User: What does this starting minibinder look like on its target, a bacterial ribonuclease H?

Target: MNSCVIFVDGASSGNPGKSGAGFLIVSQGKLVRKTSLCTGIKTNNQAEYLALIHALRSARRMGFDGVTVYSDSKLLVMQVKGIYRVKSENLKPLHREALGIIKKFSSFEIRHIGREKNKEADKLAKAGVKSCP

Starting design: QKLSVREMLQIAFQLMEYVKENVDEDSPEYDYMMDAVGDIILYLVKKLKEEEEGKEGEDEDDDDDKKKNQ

This is the structural model for those sequences.
């Protein structure tokens, strides 16, 4: 099993507004990737989903088979776990895409982490907002 | 004989794997341990970044946002 831990965050300068995604991938004793990118004009929740999607795609590309994700978005965590229904039409395609990628991992877990603790991913997400045209 | 940040991070990652294999995922102990190990990993990643930046002779931290608290 080639496994990693991912910390994700999405940021938006309005709801909707310029948005960004940030994530860190850690495996064994190494920070193997950190990423910051502009995700366009999105709501806060869309930005959170896009951060997860980009992080999972990156982990797949790197050959990881198992992943544990920490997110400070309670809504994202609960919707991906299937505990909350996805009612928003804007979130349904993102939720479907996230689940499709998740199915390709041999092991997947997502957990909520307090916002105060997720500062490194937050910095990357905010840098992604600033990188928007 | 002290552990490096990299060695500590590897130990934290191994602890996480051990918890996932050996602690009942429905137990409150699982939640506590997985939250704690996540915190430890985040802290060690920050320390690892600081060590890499220090080796370059540049020690500017990435906390510029701390001054803009309004």
């Amino acid at each position: 099993m080639n496994s990693c831990v991912i910390f994700v965050d999405g940021a938006s300068s309005g709801n909707p507004g310029k948005s960004g995604a940030g994530f860190l991938i850690v495996s064994q004793g190494k920070l193997v990737r950190k990423t910051s990118l502009c995700t366009g004009i999105k709501t806060n929740n869309q930005a959170e989903y896009l951060a997860l999607i980009h992080a999972l795609r990156s982990a797949r590309r790197m050959g990881f088979d198992g992943v544990t994700v920490y997110s400070d978005s309670k809504l994202l965590v609960m919707q991906v776990k299937g505990i909350y229904r996805v009612k928003s039409e804007n979130l349904k395609p993102l939720h479907r895409e996230a689940l499709g990628i998740i199915k390709k991992f041999s092991s997947f877990e997502i957990r909520h982490i307090g916002r105060e603790k997720n500062k490194e991913a937050d910095k990357l997400a905010k840098a992604g907002v600033k990188s928007c045209p | 004989q002290k552990l490096s940040v990299r060695e500590m991070l590897q130990i934290a990652f191994q602890l996480m794997e051990y918890v996932k294999e050996n602690v009942d995922e429905d137990s409150p102990e699982y939640d506590y341990m997985m939250d704690a190990v996540g915190d430890i990993i985040l802290y060690l990643v920050k320390k690892l970044k600081e060590e890499e930046e220090g080796k370059e002779g540049e020690d500017e931290d990435d906390d510029d946002d701390k001054k803009k608290n309004q």

Advisor: Two binder helices lie against the target's strands and an adjoining helix. The first uses L9, Q10 and F13 to cover the region around the target's V26 and Q28. The second places I41 and L42 against the target's F7, while Y30, D31 and D35 make polar contacts with the target's E109 and R111. These structures are models, and every binding outcome is predicted from them, not measured.

User: What happens with F13Q?

Advisor: The variant is predicted to bind far more weakly. F13 in the first helix rests on the target's C4, V5, S27 and Q28, and with glutamine the model finds no reliable binding arrangement. A flexible amide probably cannot replace that broad nonpolar ring.

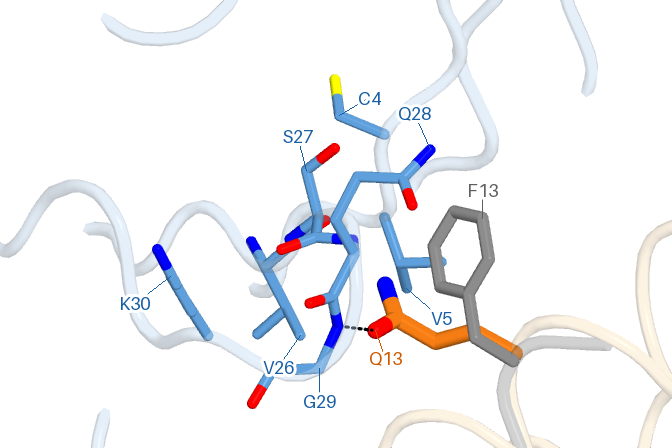
F13Q near the target's C4, V5 and V26 to K30, with the old side chain gray, the new one orange and target residues blue. In every panel, a dashed line is a polar contact in that particular model; a bond that most other predictions lack is treated as absent in the text.

User: And Y30L?

Advisor: This is expected to reduce affinity sharply. Y30 in the second helix lies against the target's E109 and hydrogen-bonds to it. Leucine leaves the placement uncertain, perhaps because it offers this charged patch no polar partner.

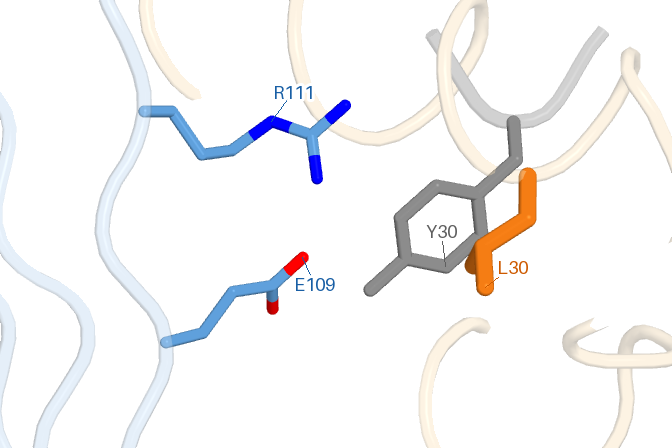
Y30L beside the target's E109 and R111.

User: How does L42M fare?

Advisor: Predicted binding is much stronger, and this becomes the parent sequence. Leucine packs only against the target's F7, whereas methionine also reaches L24, N118 and E120. Its longer, unbranched chain seems to fill the space between the target's strands and helix.

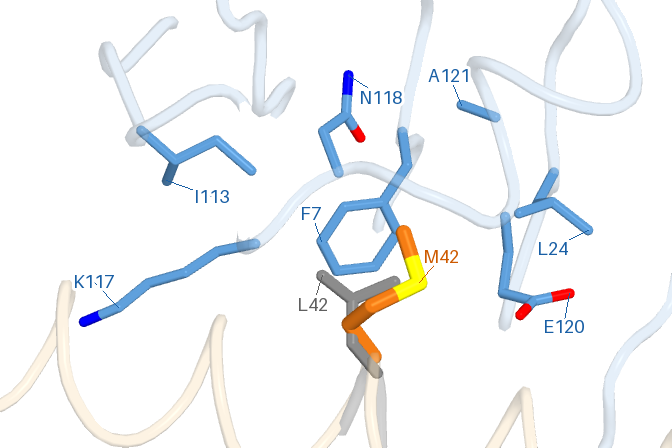
L42M with the target's F7, L24, N118 and E120.

User: What about Q10T?

Advisor: It is predicted to be strongly deleterious. In the new parent sequence, Q10 hydrogen-bonds to the target's Q28 and the backbone of G29. Threonine only grazes that loop, and is probably too short to make those bonds.

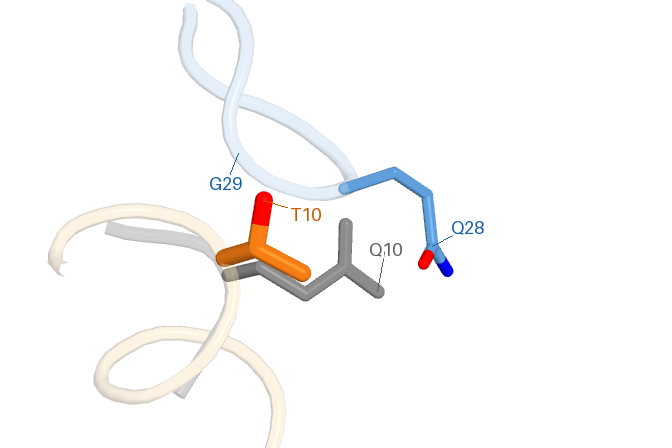
Q10T at the target's Q28 and G29.

User: What does F13Y do?

Advisor: It is expected to hurt badly. Although tyrosine keeps the ring that covers the target's C4, V5, S27 and Q28, no dependable complex emerges. The added hydroxyl may be hard to accommodate there.

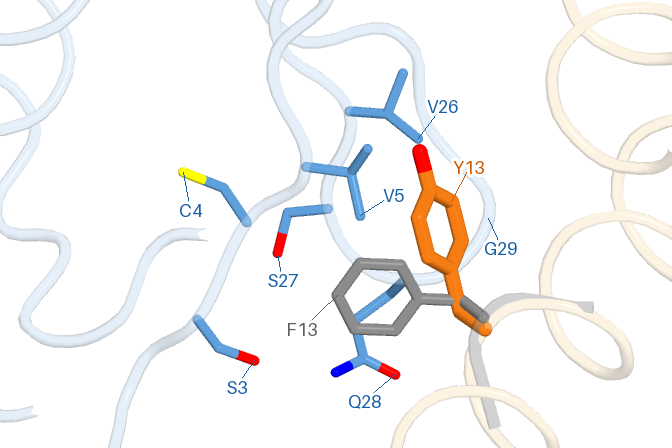
F13Y laid onto the earlier design's pose, near the target's C4, V5, S27 and Q28.

User: And E52R?

Advisor: Predicted binding is far weaker. E52, further along the second helix, has no lasting contact with the target, yet the arginine variant cannot be placed with confidence. The contacts do not explain this.

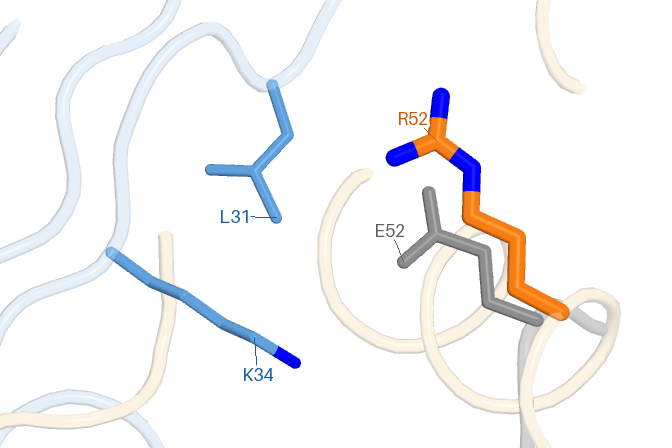
E52R laid onto the earlier design's pose, near the target's L31 and K34.

User: How about F13S?

Advisor: This variant is predicted to bind more weakly. Serine touches the target's Q28 and hydrogen-bonds to the G29 backbone, but gives up C4, V5 and S27. The binder's M16 gains contact with the target's Y70, while Q10 loses its hold on the loop. The new bond apparently cannot make up for these losses.

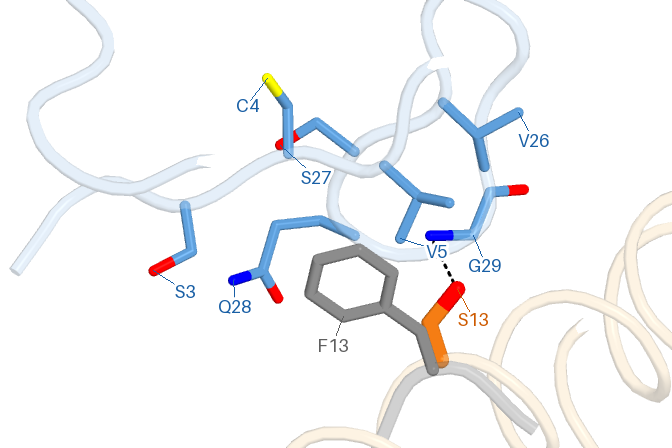
F13S near the target's C4, V5, Q28 and G29.

User: What comes of L48F?

Advisor: It is expected to reduce affinity greatly. L48 in the second helix only brushes the target's G29 and L31. Phenylalanine packs against L31, but the binder's Q10 loses its hydrogen bonds, so the added contact may come at the expense of fit nearby.

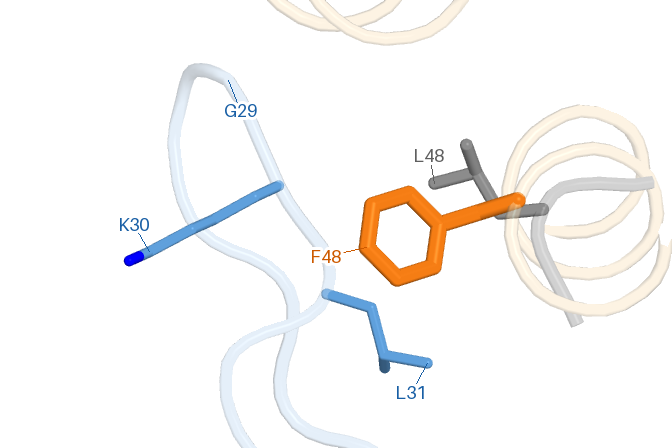
L48F beside the target's G29, K30 and L31.

User: And E17Y?

Advisor: The replacement is predicted to be highly deleterious. Tyrosine trades a hydrogen bond to the target's S3 for packing against it. The binder's Q10 leaves the target's Q28 and merely rests on G29, while the binder's V45 picks up the target's V26. The bulky ring may disturb how the first helix sits.

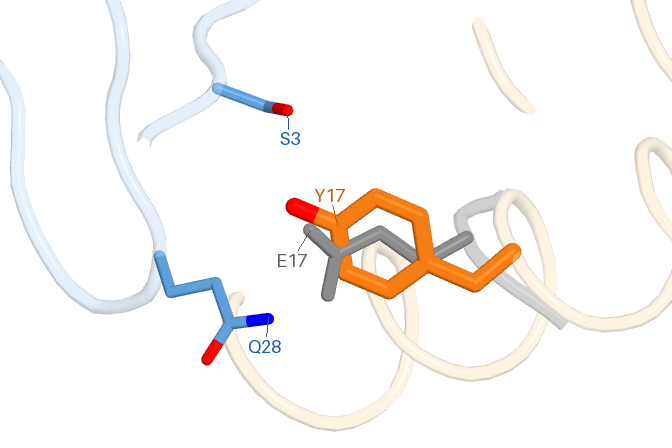
E17Y near the target's S3 and Q28.

User: What is the outcome for L48V?

Advisor: Predicted binding is much weaker. Valine keeps only a faint contact with the target's L31 and none with G29, which hardly explains so large an effect. Leucine might suit the binder's own fold better, as valine is less favorable in helices.

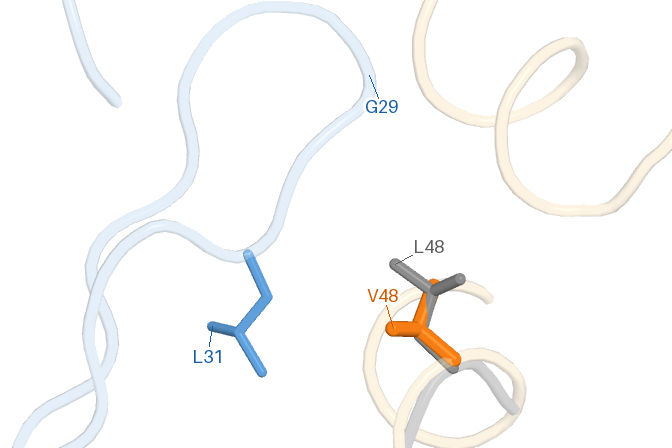
L48V near the target's G29 and L31.

User: What about K49I?

Advisor: It is expected to enhance affinity and joins M42 in the parent sequence. K49 in the second helix packs against the target's L31 and forms a salt bridge with E120. Isoleucine gives up that bridge but packs against both L31 and K34. A compact nonpolar side chain may fit better, and it removes a positive charge near the target's K34.

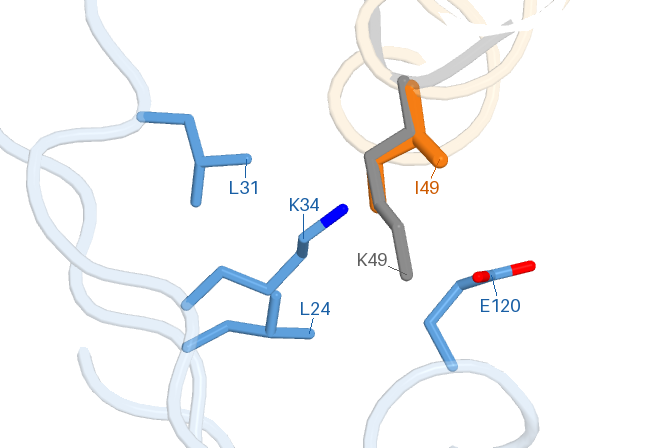
K49I with the target's L24, L31, K34 and E120.

User: How does G38I do?

Advisor: The variant is predicted to bind far more weakly. G38 in the second helix lies lightly against the target's F7 and Y70. Isoleucine packs against both and I113, but the binder shifts: its Q10 loses its hydrogen bonds and its F13 leaves the target's C4. Glycine probably lets the helix sit close.

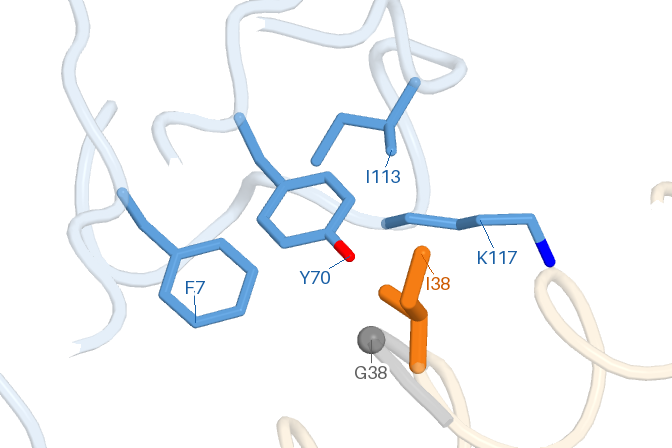
G38I with the target's F7, Y70, I113 and K117.

User: And I49Y?

Advisor: This is expected to hurt. Tyrosine keeps isoleucine's packing against the target's L31 and K34 and adds a hydrogen bond to K34. However, the binder's Q10 loses its bonds to the loop, suggesting that the larger ring strains the fit elsewhere.

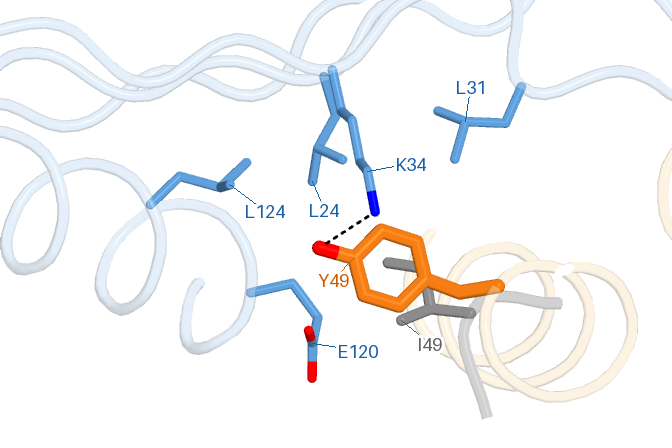
I49Y near the target's L31, K34 and E120.

User: What happens with Y30E?

Advisor: Predicted binding is weaker. Glutamate forms a salt bridge with the target's R111, but puts a negative charge beside E109, tyrosine's former partner. The binder's K20 also loses its bridge to E109. Together, these costs plausibly outweigh the gain.

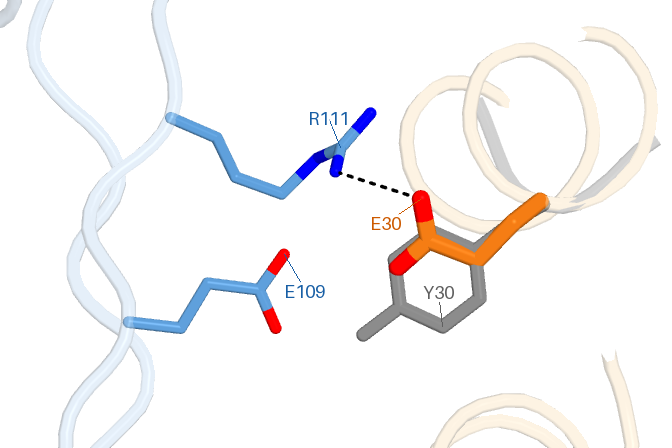
Y30E with the target's E109 and R111.

User: How about L9K?

Advisor: It is expected to reduce affinity markedly. L9 covers the target's V26, G29 and K30, while lysine touches only G29. The binder's F13, G38 and I41 gain contacts, but its Q10 lets go of the loop. A charged side chain seems ill suited to covering the target's nonpolar V26.

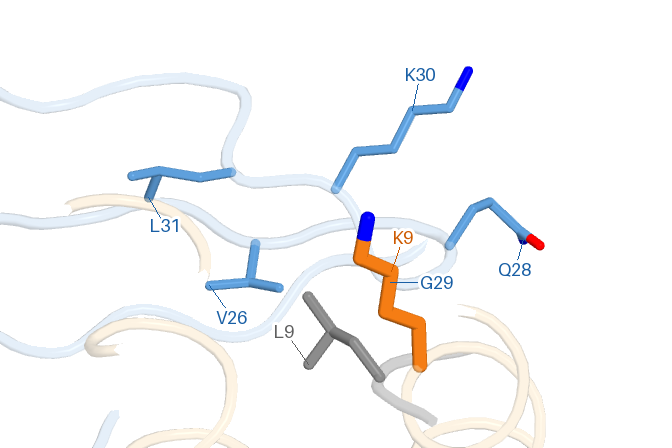
L9K near the target's V26, G29 and K30.

User: And Y30R?

Advisor: This is predicted to be neutral, and the parent sequence keeps tyrosine. Arginine replaces the hydrogen bond to the target's E109 with a salt bridge, but sits near the like-charged R111, and the binder's K20 loses its own bridge to E109. The effects appear to cancel.

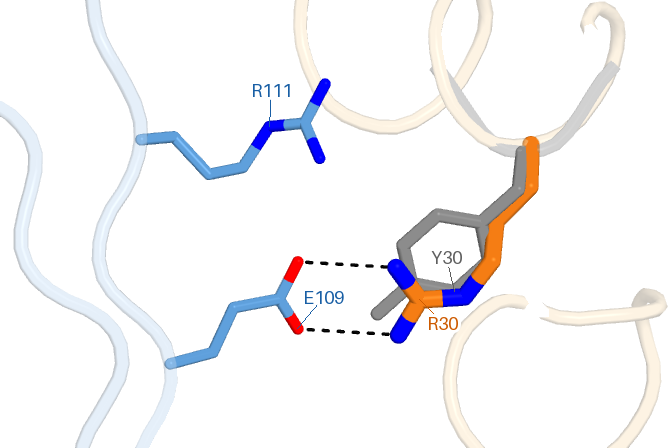
Y30R with the target's E109 and R111.

User: What does E17S do?

Advisor: Predicted binding is about the same, so the parent sequence stays. Serine drops the hydrogen bond to the target's S3 and makes no lasting contact. The binder's F13 trades the target's V26 for S3, and the binder's M16 gains the target's Y70. That bond seems dispensable, which points to bulk as the trouble with E17Y.

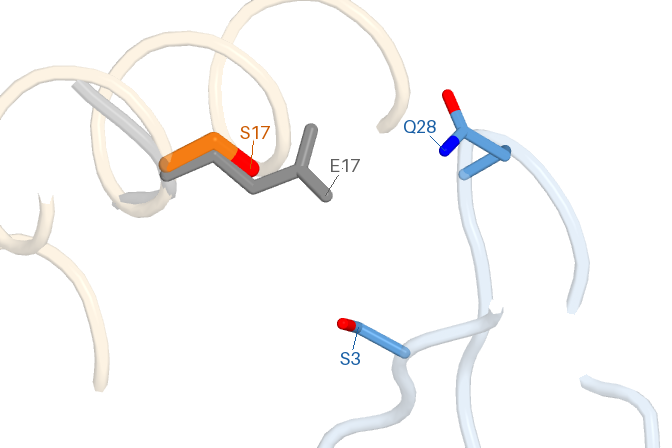
E17S near the target's S3 and Q28.

User: Which design is best overall?

Advisor: The one carrying L42M and K49I. It is predicted to bind far more tightly than the starting design, with a confidently modeled interface.

Final design: QKLSVREMLQIAFQLMEYVKENVDEDSPEYDYMMDAVGDIIMYLVKKLIEEEEGKEGEDEDDDDDKKKNQ

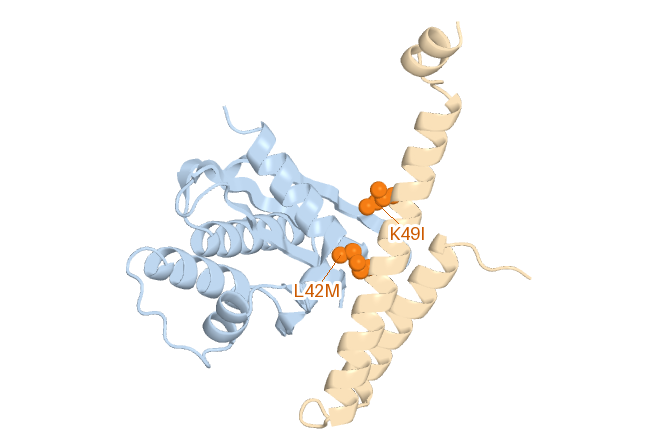
The final complex, with the target pale blue, the binder pale orange and the side chains that differ from the start as orange spheres.

User: What does this target want from a binder?

Advisor: The predictions favor well-fitted nonpolar side chains along its strands: leucine at binder position 9 over the target's V26, phenylalanine at 13 over C4 and V5, methionine at 42 reaching F7 and L24, and isoleucine at 49 against L31 and K34.

Among polar contacts, they favor glutamine at binder position 10, bonded to the target's Q28 and G29. Those bonds vanish in many variants with weaker predicted binding. Position 30 does best with a partner for the target's E109, either tyrosine or arginine, while 17 tolerates serine.

The predictions also favor keeping the binder's G38, L48 and E52, despite their scant contact with the target. They argue against added bulk at 17, 38 and 48, tyrosine at 13 or 49, lysine at 9, and polar replacements at 13. An extra local contact is not expected to help if it unsettles the rest of the interface.